# Design review of a minibinder against an RskA domain protein

A phenylalanine on one of the target's strands marks a hydrophobic patch where sheet and helix meet. The target is a bacterial anti-sigma K factor RskA C-terminal domain-containing protein, possibly a single domain of it, and the binder is an 81-residue minibinder. All structures here are computed, so every effect on binding is a prediction, not a measurement.

Target sequence: MTKRRWRFAAAAIITLAAAGGVWRSCHTIGRVTAERDTLVARVEALEDTVATFLRAPTTQVIQIPVSTGGRVGSVTIFADSIRHRWLVRCDGLAPNARDQAYQLWFITDQGMATAAVMPMDQDKPMVIGLEMPGADQRVVGAAMSIEPRAGSATPTGPMVFRRLL

Starting binder: SEEELRRVAEELGVPFDEAMEILRRLAGNPDGKTMDQVIRDFILGVRALLEEEERKGLRFSERDIQRFLEAAFRVFVRMLF

That phenylalanine is target Phe78, and target Val50, Phe53, Leu54 and Leu87 complete the patch, which the binder meets with Met35 and Phe81. The binder's third and fourth helices lie along a helical stretch of the target that includes Val32, Glu35, Arg36 and Leu39. A short binder strand pairs with target Val61, and the loop before it reaches target Gln63 and Arg163. Each trial makes its substitutions in the binder and is compared with the best design so far, on which it is built.

Trial 1. Leu44 to Met, Gln66 to Val and Phe81 to Val together are predicted to impair binding severely. In the helices, position 44 loses its packing against target Val32, and position 66 its faint contact with target Thr38. At the binder's C-terminus, valine still reaches target Val50 and Phe78 but gives up target Phe53, Leu54 and Leu87. Poorer coverage of the hydrophobic patch is a plausible cause, although the three effects cannot be separated.

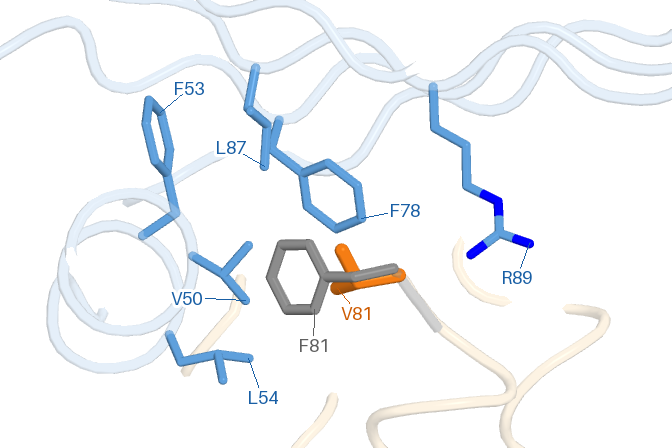
Phe81 to Val, with the old side chain gray, the new one orange, and target Val50, Phe53, Leu54, Phe78, Leu87 and Arg89 blue. These views use one predicted model apiece and draw its polar contacts as dashes; a bond that most other predictions lack is treated as absent in the text.

Trial 2. With Asp31 to Ile, Glu62 to Arg and Phe81 to His, predicted affinity falls steeply. The variant cannot be placed reliably on the target, so only the old contacts offer clues. Isoleucine cannot keep Asp31's salt bridge to target Arg163, and histidine brings a polar ring to the hydrophobic patch. Arg62 might relieve repulsion from target Glu35, but any such benefit is hidden.

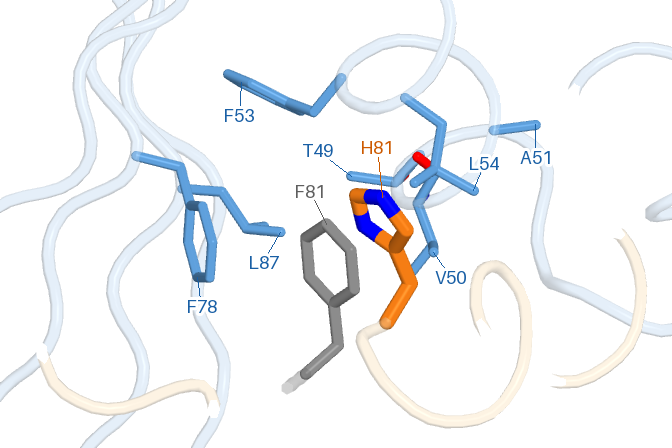
Phe81 to His, overlaid on the earlier pose, near target Val50, Phe53, Leu54, Phe78 and Leu87.

Trial 3. Met79 to Tyr is inferior by the score. This residue, near the end of the binder's fourth helix, hydrogen bonds to target Arg89 through its backbone both before and after. The aromatic ring gains no target contact, and the contacts do not explain the decline.

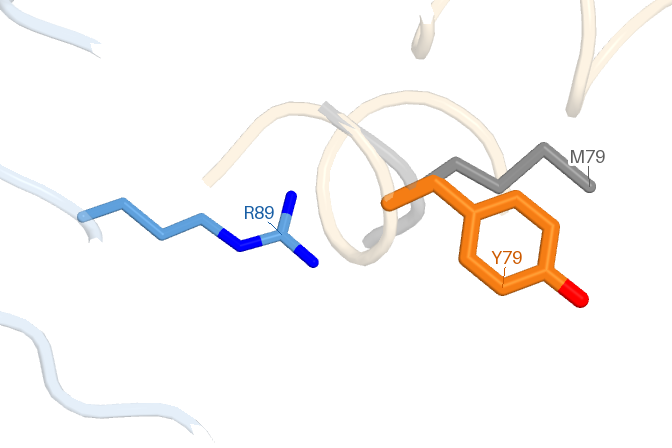
Met79 to Tyr beside target Arg89.

Trial 4. Asp31 to Asn, Met35 to Tyr and Met79 to Gly are predicted to destabilize the complex greatly. No dependable binding mode emerges. Met35, at the start of the third helix, had fitted against target Leu54, Pro57 and Phe78, where a rigid ring may lack room. Asparagine also removes the charge facing target Arg163, and glycine tends to weaken helices, so any of the three could contribute.

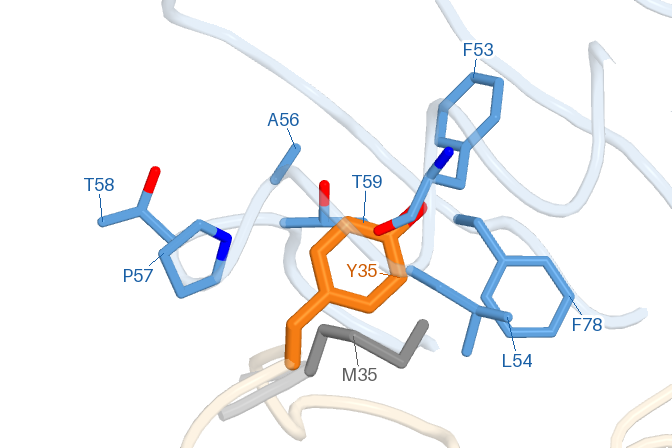
Met35 to Tyr, overlaid on the earlier pose, near target Leu54, Pro57, Thr59 and Phe78.

Trial 5. The combination of Lys33 to Leu, Met35 to Ile and Asp36 to Glu is far inferior by the score. Its position on the target is uncertain. All three original residues make backbone hydrogen bonds, Lys33 with target Val61, Met35 with target Pro57 and Thr59, and Asp36 with target Pro57. A segment held this closely may have little room for a branched isoleucine or a longer acid, though no substitution is tested alone here.

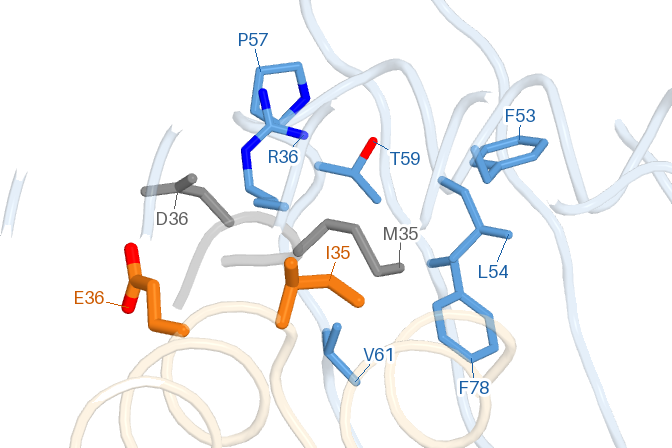
Met35 to Ile and Asp36 to Glu, overlaid on the earlier pose, near target Arg36, Leu54, Pro57 and Phe78.

Trial 6. Gly28 to His is predicted to impair binding severely. The glycine ends the binder's second helix and only grazes target Gln63, yet the variant has no reliable modelled placement. Glycine at a helix end often adopts backbone angles that other residues disfavor, so histidine may distort the following loop or simply crowd it.

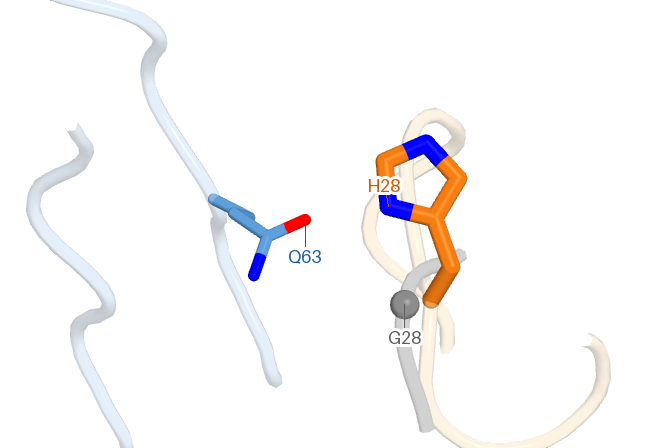
Gly28 to His, overlaid on the earlier pose, beside target Gln63.

Trial 7. On changing Ile43 to Ser, predicted affinity falls sharply. From the middle of the third helix, isoleucine rests against target Val32, Glu35, Arg36 and Leu39, whereas the serine variant finds no convincing arrangement. Even charged target residues offer nonpolar stems for packing, and a small polar side chain probably leaves this surface uncovered.

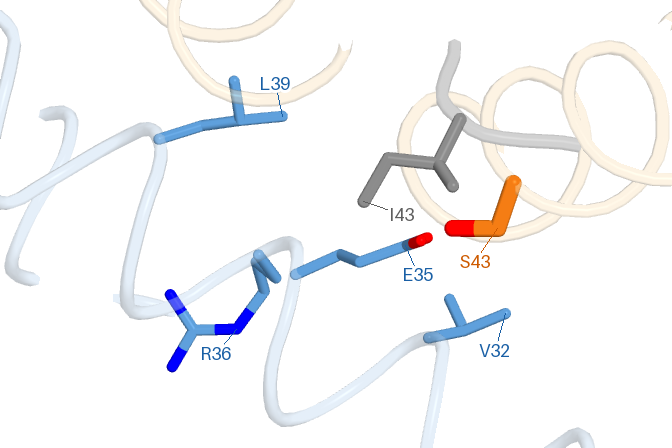
Ile43 to Ser, overlaid on the earlier pose, with target Val32, Glu35, Arg36 and Leu39.

Trial 8. Arg47 to Tyr leaves predicted affinity about the same. This third-helix arginine forms a salt bridge with target Glu35 but also lies against the like-charged target Arg31. Tyrosine instead packs against target Arg31 and Val32, so new packing and reduced repulsion may offset the lost bridge. The starting binder remains the best design so far.

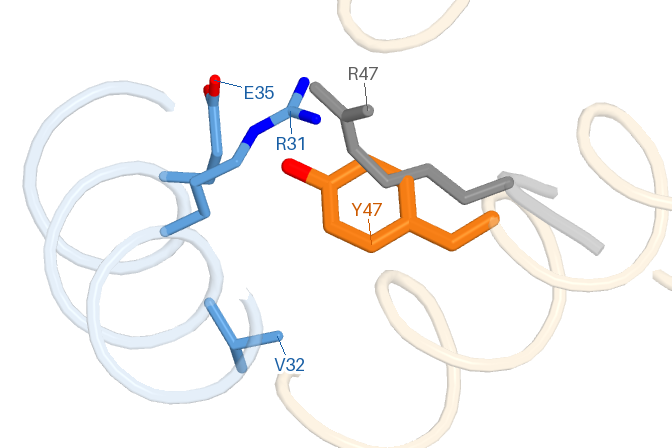
Arg47 to Tyr with target Arg31, Val32 and Glu35.

Trial 9. Pro30 to Leu is predicted to improve binding. Leucine keeps this loop position's packing against target Val61 and Gln63, and the binder backbone gains hydrogen bonds to that glutamine at residues 27, 29 and 30. Removing proline's ring plausibly frees the loop to settle around it. Farther away, binder Arg78 gains a backbone hydrogen bond to target Arg89, while binder Leu80 leaves target Phe78. Leu30 is carried forward.

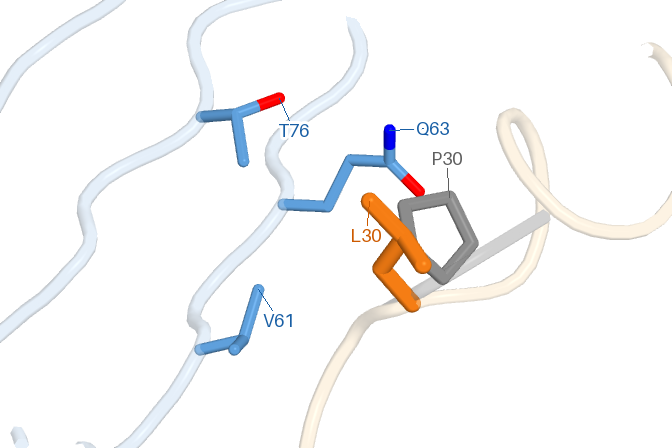
Pro30 to Leu with target Val61, Gln63 and Thr76.

Trial 10. Ile43 to Val is roughly level with the Leu30 design by the score. Valine keeps contact with target Val32 and Glu35 but no longer reaches target Arg36 or Leu39. Set beside the serine result, this suggests that nonpolar character matters more here than isoleucine's full length. Ile43 stays.

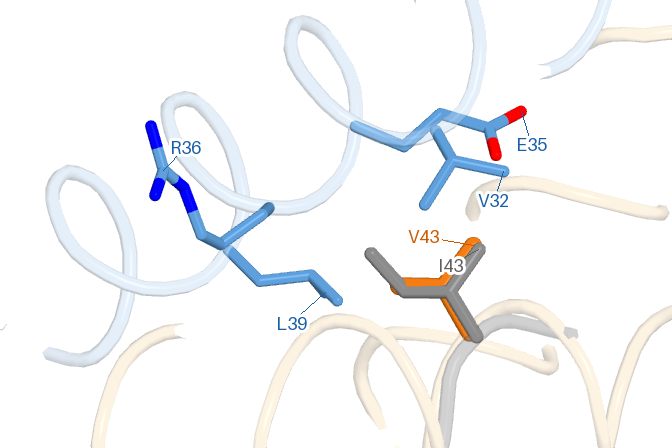
Ile43 to Val with target Val32, Glu35, Arg36 and Leu39.

Trial 11. Leu30 to Tyr is predicted to destabilize the complex greatly. Tyrosine still touches target Gln63 but loses target Val61, and the backbone hydrogen bonds from binder residues 29 and 30 to the glutamine disappear. New packing elsewhere, including binder Val38 against target Val61, does not compensate. The loop appears to accommodate a medium aliphatic side chain better than a large ring.

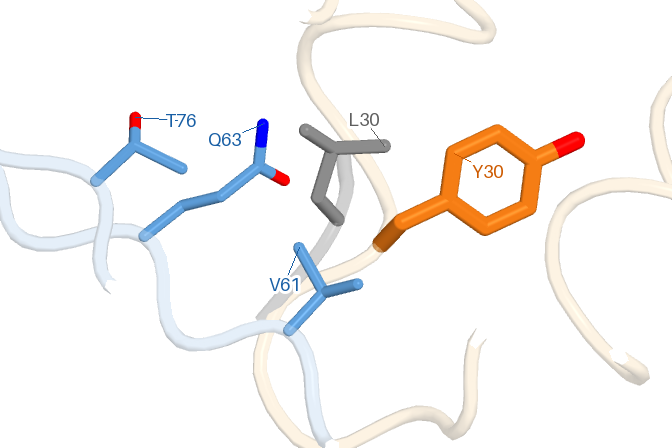
Leu30 to Tyr with target Val61, Gln63 and Thr76.

Trial 12. With Gly45 to Ala, Phe68 to Leu and Phe76 to Tyr, predicted affinity rises. None of these positions in the third and fourth helices makes a consistent target contact, before or after, so the interface offers no explanation. Alanine favors a helix more than glycine does, and the other two may adjust the binder's own packing, but the credit belongs to the set. All three join Leu30 in the best design so far.

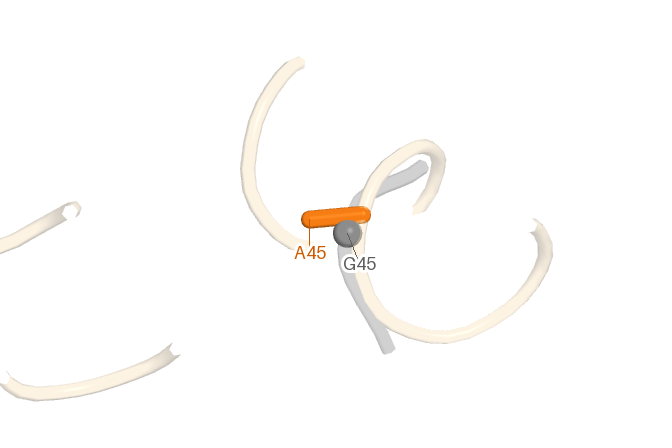
Gly45 to Ala, with no target residue near enough to be drawn.

Trial 13. Asp31 to Asn is predicted to impair binding. Asparagine preserves the loop's packing against target Gln63 and the hydrogen bond to its backbone, but the salt bridge to target Arg163 is gone. Because the two side chains are nearly the same shape, the comparison points to the negative charge as the useful feature.

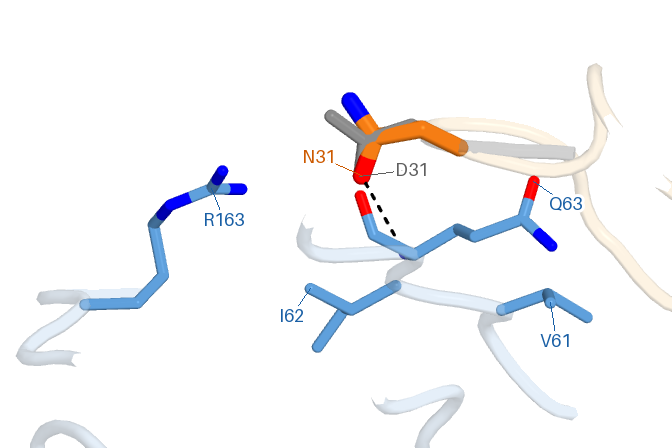
Asp31 to Asn with target Val61, Ile62, Gln63 and Arg163.

Trial 14. Asp36 to Glu is inferior by the score. Near the start of the third helix, glutamate keeps the salt bridge to target Arg36 and the contacts with target Pro57, and adds packing against the arginine. One turn along, however, binder Arg40 loses its hydrogen bond and packing with target Thr33. The longer acid may disturb its neighbors even though the charge is conserved.

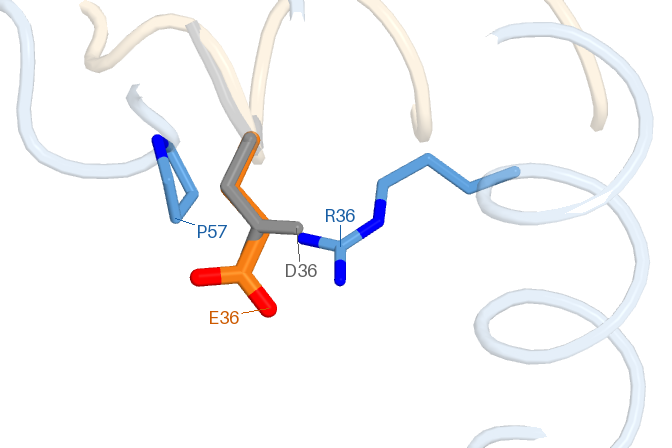
Asp36 to Glu with target Arg36 and Pro57.

Trial 15. Changing Thr34 to Lys makes predicted affinity fall steeply. The threonine, in the binder's short strand, only brushes target residues 57 to 61, and lysine holds no lasting contact. The binder shifts on the target, separating binder Asn29 from target Gln63 and binder Arg40 from target Thr33. Threonine just before a helix often caps it, so Thr34 may set the junction between the strand and the third helix.

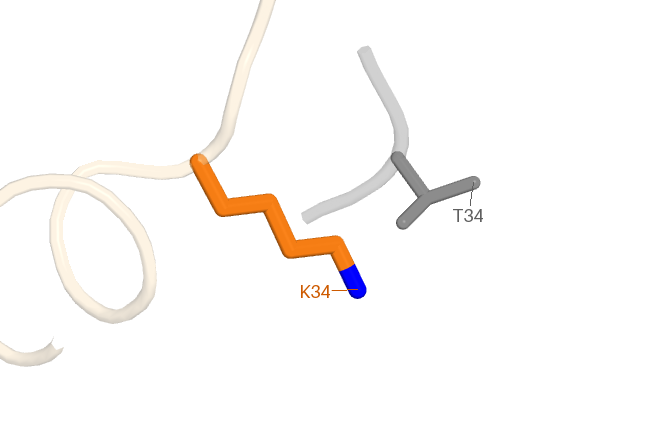
Thr34 to Lys, with the old binder overlaid on the new pose and no target residue near enough to be drawn.

Trial 16. Leu69 to Trp is predicted to destabilize the complex. This fourth-helix leucine lies just within reach of target Glu35 and Leu39, and tryptophan does pack against the glutamate. Meanwhile binder Arg40 loses target Thr33, and binder Arg47 stops packing against target Arg31. The bulky ring may gain its contact by nudging the neighboring helix.

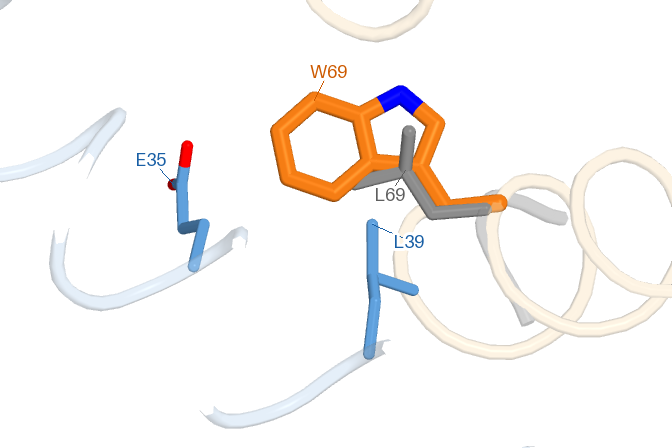
Leu69 to Trp with target Glu35 and Leu39.

Trial 17. With Phe81 to Tyr, predicted affinity falls. Tyrosine retains target Val50, Phe53 and Leu87 and a backbone hydrogen bond to target Arg89, but loses target Leu54 and Phe78. Binder Met35 also parts from that leucine. The added hydroxyl probably suits this nonpolar patch poorly and displaces the ring.

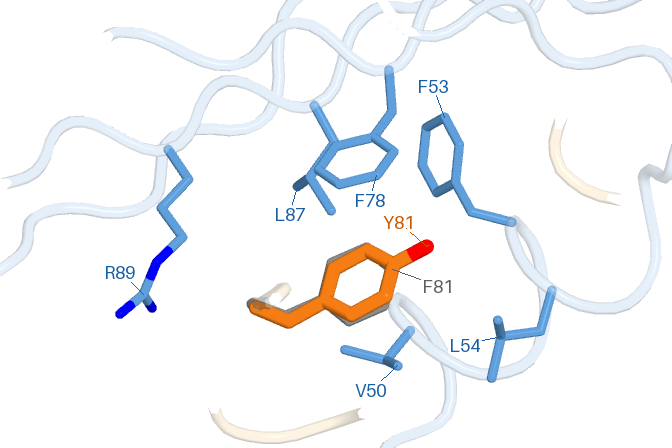
Phe81 to Tyr with target Val50, Phe53, Leu54, Phe78, Leu87 and Arg89.

Trial 18. Asn29 to Asp, Asp36 to Glu and Phe81 to Tyr together are predicted to impair binding severely. The modelled complex is too uncertain to show new contacts. The latter two substitutions are each unfavorable alone, and their costs may accumulate. Asp29 adds a charge where the loop's backbone had bonded to target Gln63, but its own effect is unknown.

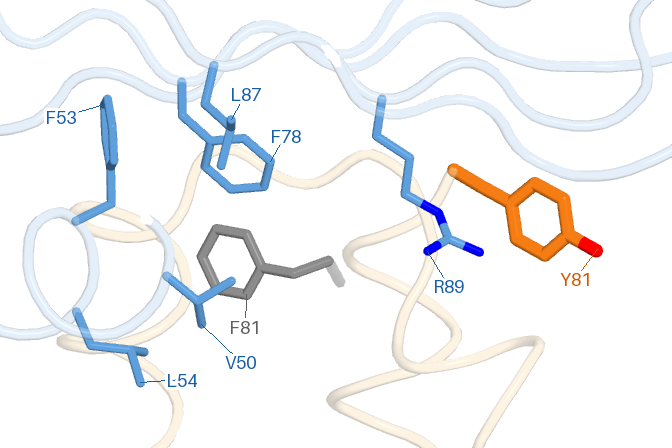
Phe81 to Tyr, overlaid on the earlier pose, with target Val50, Phe53, Leu54, Phe78, Leu87 and Arg89.

The best design overall comes from trial 12 and carries Pro30 to Leu, Gly45 to Ala, Phe68 to Leu and Phe76 to Tyr. It is far superior to the starting binder by the score, and its interface is predicted with confidence.

Final binder: SEEELRRVAEELGVPFDEAMEILRRLAGNLDGKTMDQVIRDFILAVRALLEEEERKGLRFSERDIQRLLEAAFRVYVRMLF

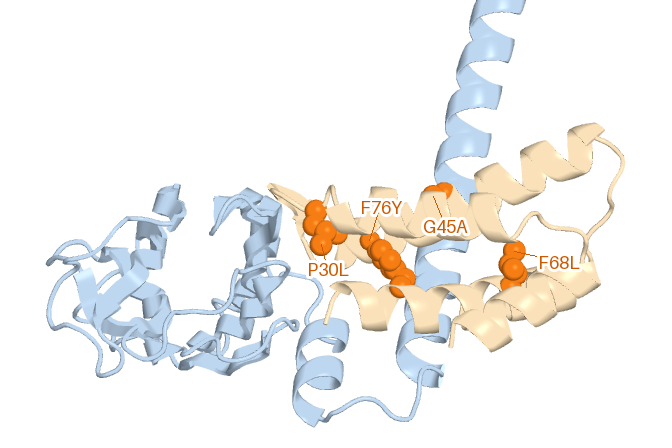
The final complex, with the target pale blue, the binder pale orange and the side chains that differ from the start as orange spheres.

At the patch around target Phe78, the predictions favor phenylalanine at binder position 81. Tyrosine is inferior, and valine and histidine appear only in unfavorable combinations. Binder Met35 shares this patch and is sensibly kept, though it is never changed alone.

Along the target helix, the predictions favor a branched nonpolar residue at binder position 43, either isoleucine or valine, and aspartate over glutamate at position 36. Position 47 accepts arginine or tyrosine. Binder Phe42, Leu44, Phe73 and Val77 extend the modelled hydrophobic face, and binder Glu70 pairs with target Arg42, but none is tested individually.

Around target Val61, Gln63 and Arg163, the predictions favor a binder loop with leucine at 30 and a negative charge at 31, followed by backbone pairing through residues 32 and 33. Binder Gly28 and Thr34 are worth preserving despite their slight contacts. The predictions argue against polar groups at the hydrophobic anchors and against larger rings at binder positions 28, 30, 69 and 79.